Shaping a nanobody against bacterial thioredoxin

The starting design is a nanobody of 117 residues, modelled against bacterial thioredoxin, a small protein that reduces disulfide bonds. All structures and binding effects described here are predictions, and none has been measured.

The target sequence is: MSEEQMLILDDENFYNKTRSGLILVDFYADWCGPCKMLAPVLEAAAARLGSKATIAKLDIDASHKIAGSFQVTSVPTMILFKDGKEVNRLVGLRDEEAIVNFVLAAQ

The starting nanobody is: QVQLQESGGGLVQPGGSLRLSCAASGSTLSDYNVGWYRQAPGKQRELVAAIFSTGSTYYADSVKGRFTISRDNAKNTVYLQMNSLKPEDTAVYYCTAVRDYSIEPYWGQGTQVTVSS

Modelled complex:
Amino acid sequence: MSEEQMLILDDENFYNKTRSGLILVDFYADWCGPCKMLAPVLEAAAARLGSKATIAKLDIDASHKIAGSFQVTSVPTMILFKDGKEVNRLVGLRDEEAIVNFVLAAQ
Amino acid sequence: QVQLQESGGGLVQPGGSLRLSCAASGSTLSDYNVGWYRQAPGKQRELVAAIFSTGSTYYADSVKGRFTISRDNAKNTVYLQMNSLKPEDTAVYYCTAVRDYSIEPYWGQGTQVTVSS
């Protein structure tokens, strides 16, 4: 049993970890209340998605290069990558069903 | 544009119960995702429970089975029923409200809960 269902991304590993597959990246900050509320929703979504997709997180205060490259100006922002390319994004809090449907629509 | 007011905190013995209220004005709380957070001295604020606009709920592991979050739309209020209280539950409790698709949380001022012999 792994506690690492949530992949941690930063400026150093972002492109290597996102180059293949379907990956939803949660851009967050520690000061962001709604981000804290989103975290358990993403854990539940990851469990439902299983091997179909990976959910990852990136701290915008720790990883300025990547956050800047994708023009993330507000949190939470969830960006969906397919084989290394951004295909869609969500800004603001969502429930589990909305996130699962958002990811699966891009299959 | 929504204002939140918490109430129901106080001093209680271990094993006791309290019900916190988060009453809203300025907007209808039923369209919001509402969370209860707590912060003990010297610790970071932690999410304790949430009730989403869909009706789904979340509880932190530390409170599962003891706390229940609920919504009364007629009173525009969200409640946190806290049972079997422990000294570790001592904290200032805050409610927050965030719409779907929003990044803008609204916060109450907090209510103190103290669990002590």

Numbering runs sequentially along each chain, without an antibody scheme. In the nanobody's CDR3 loop, Y101 and S102 form backbone hydrogen bonds with target L93, I103 rests against target S74 and V75, and V98 and P105 meet target P34. N33 in CDR1 touches target L93, while F52 and Y58 in CDR2 lie against target V41 and P40, respectively. Framework residues Y37 and L47 reach the target helix at G33, K36 and M37.

What happens when I103S puts a small polar side chain in CDR3? The candidate ranks better than the start and becomes the running best. Position 103 trades its contacts with target S74 and V75 for a backbone hydrogen bond with target G33. The pose shifts, binder Y37 lets go of target G33 and K36, and binder F52 moves from target V41 to L93 and D95. The smaller residue may let the whole nanobody settle differently.

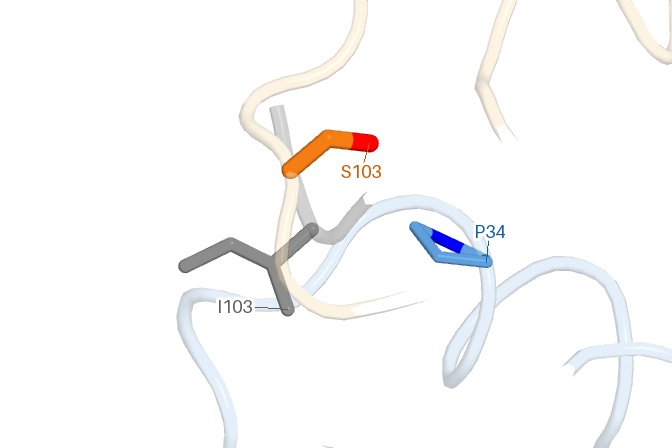
I103S near target P34, with the old binder laid onto the new pose, the old side chain gray, the new one orange and target residues blue. Only one of the repeated predictions is pictured each time, with dashes for its possible hydrogen bonds; the text follows the consensus of the predictions, so the two can differ.

How does a larger ring in CDR2 fare, with F52W? It scores far below the running best. Phenylalanine lies against target L93 and D95, and tryptophan keeps both while adding V41 and R94. These contacts do not explain the loss, though the larger ring may fit awkwardly.

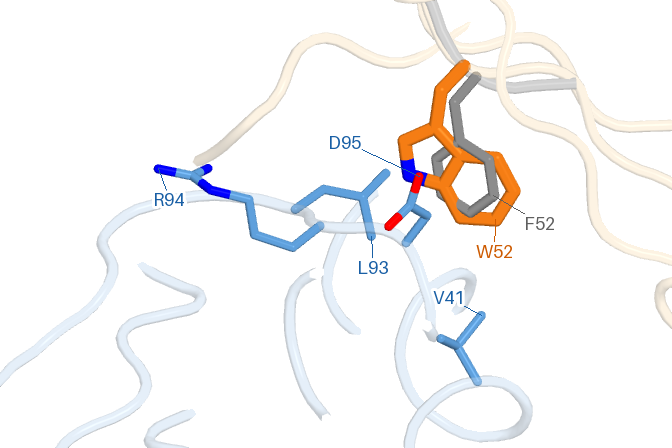
F52W beside target V41, L93, R94 and D95.

What about Y58F in CDR2 together with P105D in CDR3? The pair is predicted to be beneficial, and both replacements are carried forward. Position 58 loses its hydroxyl but still covers target P40 and V41, a nonpolar patch. Position 105 stays against target G33 and gains a salt bridge with target K36. That charge pairing is a plausible reason, but neither replacement is tested alone.

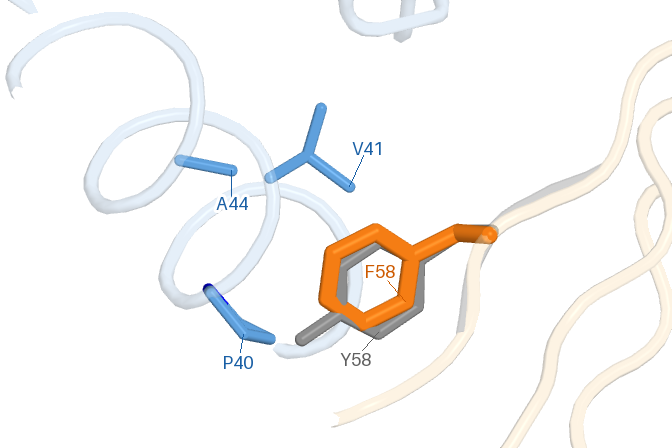
Y58F beside target P40, V41 and A44.

Suppose N33D in CDR1 comes with S102H in CDR3: what follows? The candidate is far less likely to bind, by the model. Binder position 33 touches target L93 either way. Serine 102 hydrogen-bonds to the backbone of target V75, whereas histidine only grazes target P34. The ring may be too bulky for that close approach, although the new charge at 33 could also matter.

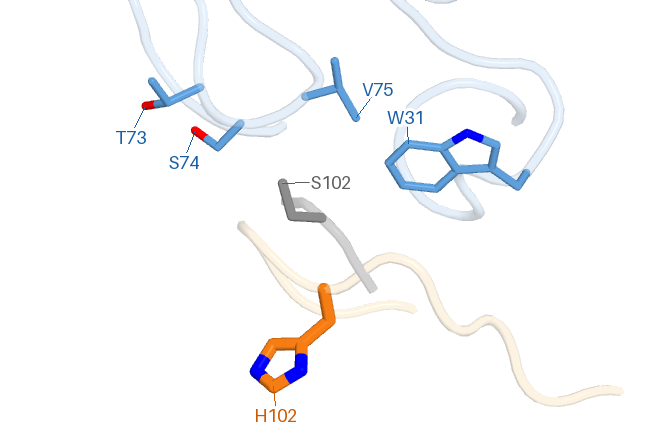
S102H with target W31, T73, S74 and V75.

What if two charged CDR3 residues turn hydrophobic, through R99M and D100F? This ranks far worse. Arginine 99 only brushes target P34 and L93, and methionine finds no lasting partner. Phenylalanine 100 keeps the backbone hydrogen bond with target L93 and adds contact with R94. Removing a negative charge near that target arginine may cost something, but the two effects cannot be separated.

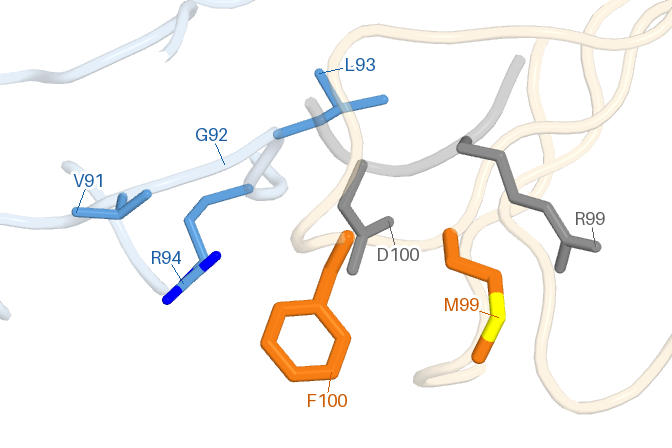
R99M and D100F with target V91, G92, L93 and R94.

Where do F58Y and D105G leave the design? It is predicted to bind far more weakly. The restored tyrosine touches target P40 but not V41. Glycine 105 gives up both target G33 and the salt bridge with K36, and binder S103 loses its backbone bond to target G33. The aspartate may help hold this stretch of CDR3 in place, though its share of the loss is unknown.

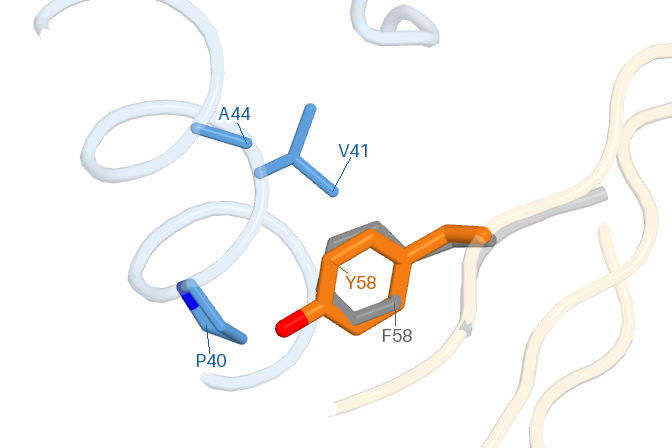
F58Y beside target P40, V41 and A44.

And exchanging two rings, F58W in CDR2 and Y101H in CDR3? The candidate scores far below the running best. Tryptophan keeps target P40 but loses V41. Histidine trades contact with target G92 for hydrogen bonds to R94 and the V91 backbone. Meanwhile, binder S102 loses its backbone pairing with target V75, so the new bonds may come at the expense of the loop's fit.

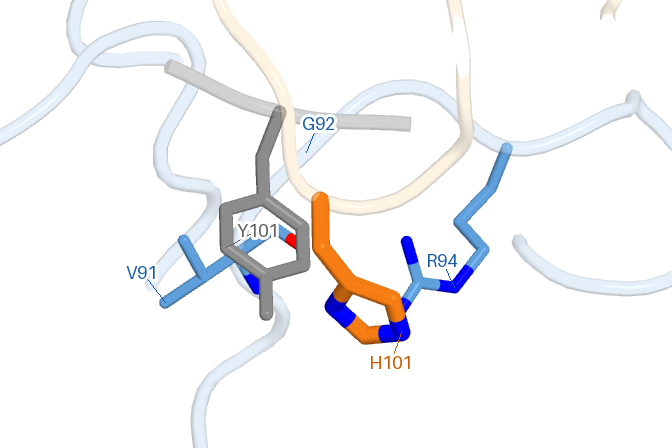
Y101H with target V91, G92 and R94, the old binder laid onto the new pose.

What does A50L, a longer side chain in CDR2, do? It is predicted to be deleterious. Alanine scarcely reaches target M37, while leucine presses against it, as binder Y37 and T96 now do too. However, CDR3 loses contacts with target G33 and G92 and its backbone pairing with V75. Filling space around the methionine may displace the loop.

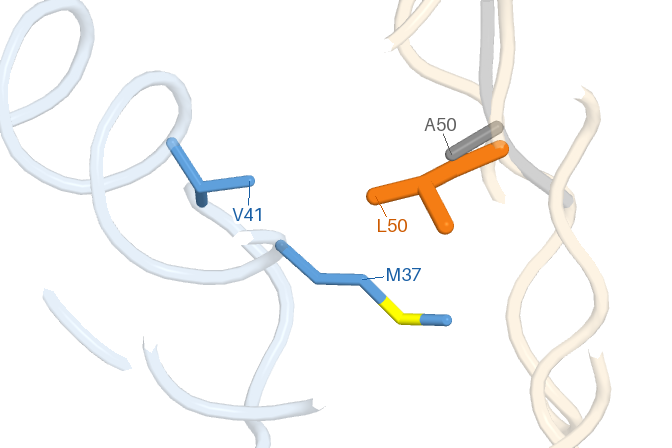
A50L beside target M37 and V41.

How does D100M in CDR3 compare on its own? It ranks worse. Like phenylalanine before it, methionine preserves the backbone bond with target L93 and leans on R94, but here CDR3 loses contacts at target G33, G92 and V75. Both results fit the idea that a short, acidic side chain suits this spot better than a large hydrophobic one.

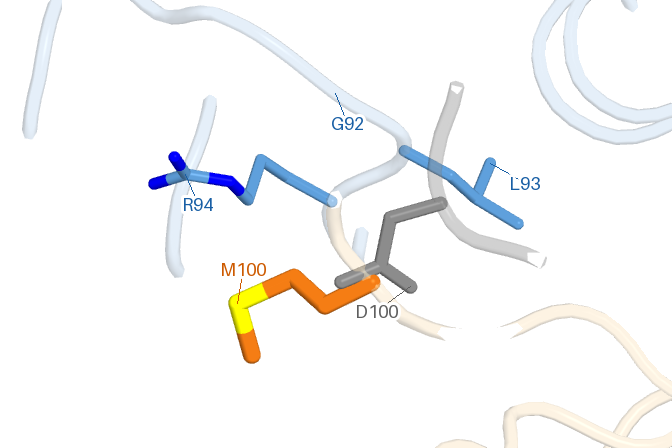
D100M beside target G92, L93 and R94.

What comes of trimming CDR3 with V98A and D105G? By the model, the candidate is far less likely to bind. In the running best, V98 sits against target G33, P34 and M37, and D105 pairs with target K36. The trimmed nanobody cannot be placed reliably, so there are no new contacts to interpret. It may simply have too little hold on the helix.

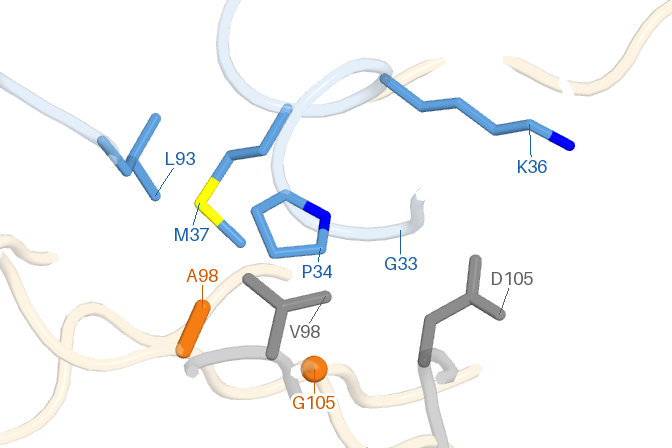
V98A and D105G with target G33, P34, K36, M37 and L93.

What would you expect from T54Y in CDR2? It is predicted to be neutral and is not kept. Threonine just skims target D95, and tyrosine does little more at R94 and D95. Elsewhere, binder S103 gains contact with target W31, while CDR3 loses hydrogen bonds to target V75 and G33. These changes may roughly cancel.

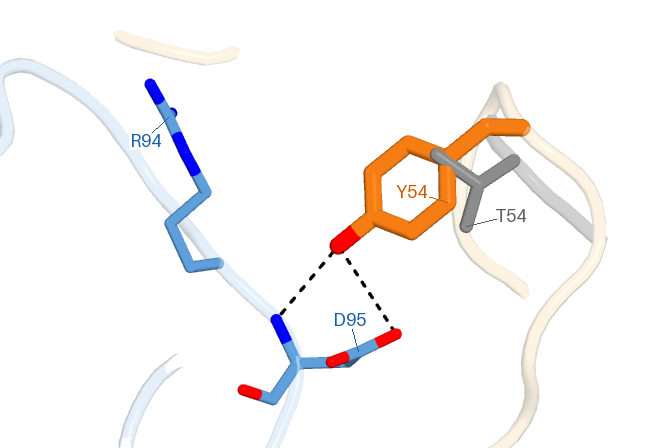
T54Y near target R94 and D95.

What if V98A is paired with D105P, which restores the starting proline? This scores far below the running best. Proline keeps contact with target G33 but cannot form the salt bridge, and alanine retains only a faint touch on target P34. Both candidates that shorten V98 also remove D105, so they suggest this pair matters without showing which member matters more.

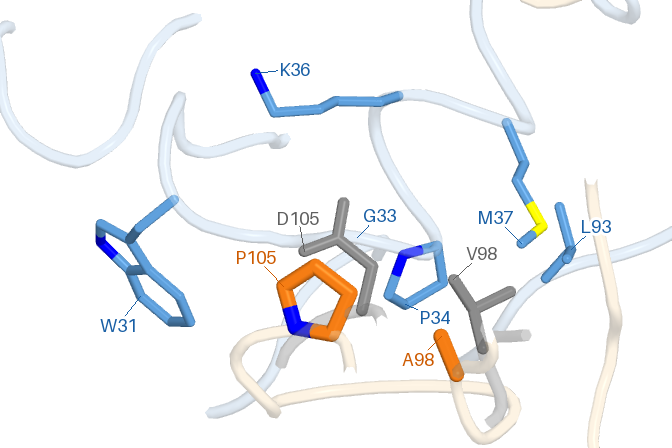
V98A and D105P with target W31, G33, P34, K36, M37 and L93.

How does T54Y fare alongside S102G in CDR3? The candidate is predicted to bind more tightly and becomes the running best, with both replacements kept. Tyrosine now lies against target D95 and hydrogen-bonds to its side chain and backbone. Glycine gives up serine's side-chain bond to target V75 but keeps the backbone pairing, and binder S103 moves from target G33 to W31. Since T54Y alone is neutral, S102G makes the difference, by itself or in cooperation with the tyrosine. Perhaps glycine's flexibility lets both loops seat together.

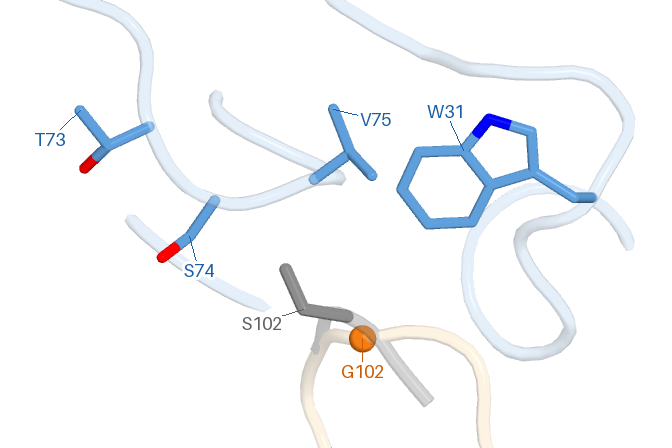
S102G with target W31, T73, S74 and V75.

What about N33I in CDR1 with E104P in CDR3? The pair ranks far worse than the new running best. Isoleucine meets target L93 as asparagine does, and position 104 stays at the fringe of the interface. Binder S103 swings back from target W31 to G33. These modest changes hardly explain so large a loss, though proline may restrict the loop's shape.

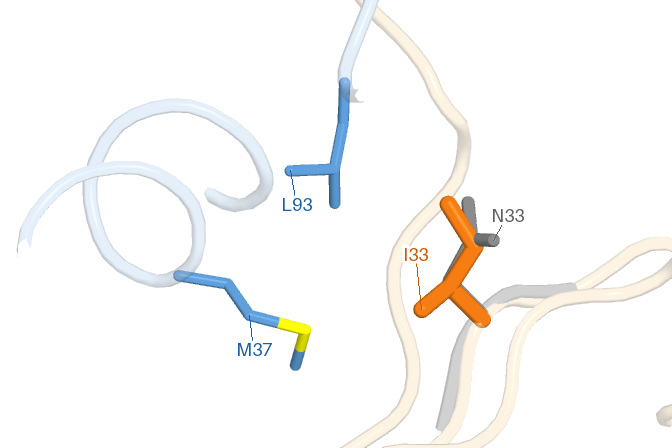
N33I beside target M37 and L93.

What does one extra carbon at each of two CDR3 positions do, in S103T and D105E? The combination is predicted to be strongly deleterious. Threonine contacts target V75 instead of W31, and glutamate lies against target G33 and P34 without the K36 salt bridge. The pose shifts, and binder D100 loses its backbone bond with target L93. Keeping a charge evidently does not guarantee keeping its partner.

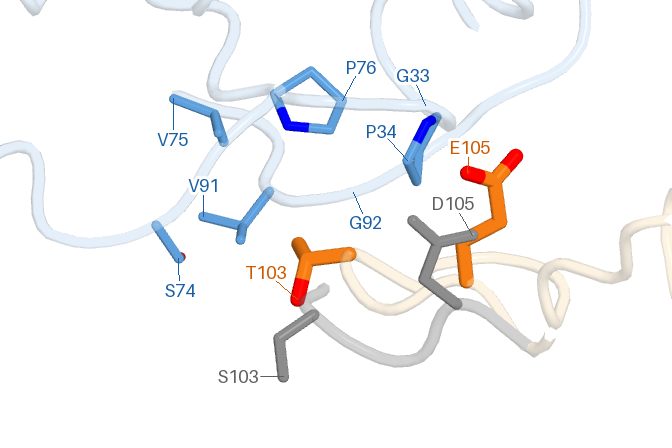
S103T and D105E with target G33, P34, S74, V75 and nearby residues, the old binder laid onto the new pose.

And a positive charge in CDR2, through F52R? The candidate is predicted to bind far more weakly. Phenylalanine spans target L93, R94 and D95, whereas the arginine variant has no dependable placement. One might expect pairing with target D95, but losing the ring and bringing a like charge toward target R94 may outweigh that prospect.

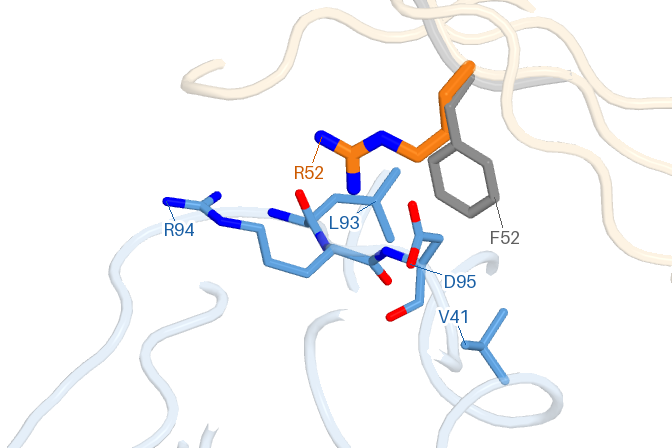
F52R with target V41, L93, R94 and D95, the variant laid onto the earlier design's pose.

How does a more polar ring in CDR2 do, with F58H? It ranks about the same, and F58 stays. Histidine keeps contact with target V41 while losing P40. This patch appears to accept a compact ring even when it is less hydrophobic.

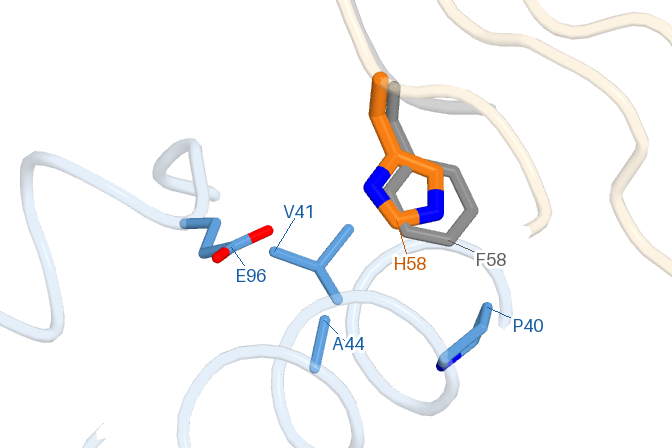
F58H beside target P40, V41, A44 and E96.

What results from F52M in CDR2 with Y101R in CDR3? The candidate scores far below the running best. Methionine keeps target L93 but exchanges R94 and D95 for V41. Position 101 leaves target S74 and gains a backbone bond with L93, placing its positive charge close to target R94. The pose shifts, and binder S56 loses its hold on target D95. Repulsion and the missing ring at 52 could both contribute.

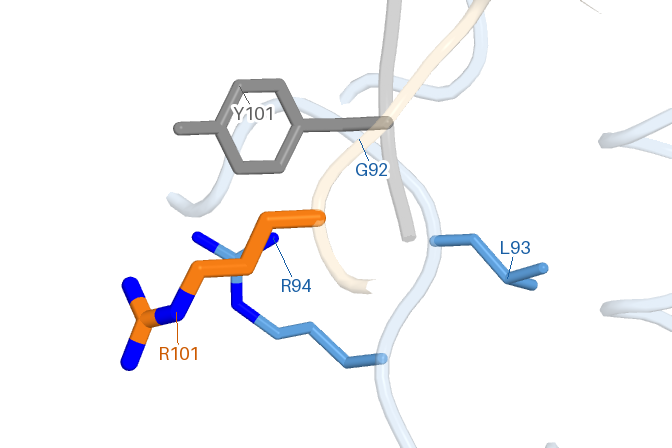
Y101R with target G92, L93 and R94, the old binder laid onto the new pose.

The best design overall carries T54Y, Y58F, S102G, I103S and P105D. It ranks far better than the start, and its interface is predicted with confidence.

Its sequence is: QVQLQESGGGLVQPGGSLRLSCAASGSTLSDYNVGWYRQAPGKQRELVAAIFSYGSTFYADSVKGRFTISRDNAKNTVYLQMNSLKPEDTAVYYCTAVRDYGSEDYWGQGTQVTVSS

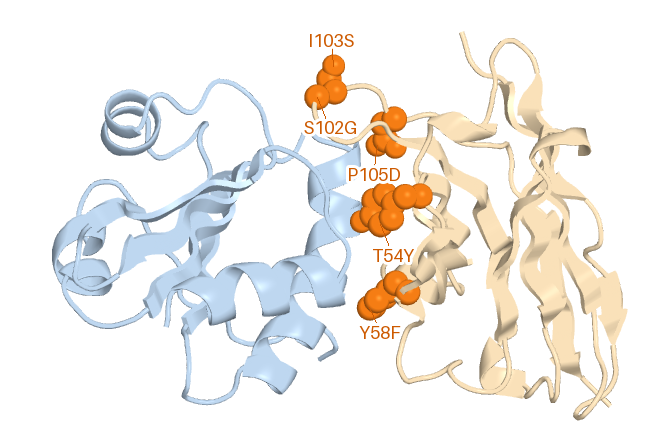
The whole final complex, with the target pale blue, the binder pale orange and side chains that differ from the start as orange spheres.

So what does this target want from a binder? Along the target helix, the predictions favor binder V98 against G33, P34 and M37, an aspartate at 105 to pair with K36, and a compact ring at 58 over the P40 and V41 patch, supported by binder L47. At the target loop from L93 to D95, they favor phenylalanine at 52, hydrogen bonds from binder Y54 and S56, and an aspartate at 100 whose backbone meets L93. Small residues suit binder positions 102 and 103, with glycine pairing with the target V75 backbone and serine resting against target W31.

The predictions argue against tryptophan or arginine at binder position 52, leucine at 50 and large hydrophobic residues at 100. With less certainty, because the replacements come in pairs, they also discourage shortening V98, replacing D105, enlarging position 102 or putting a positive charge beside target R94. Throughout, they favor preserving the fit of the loops over simply adding contacts.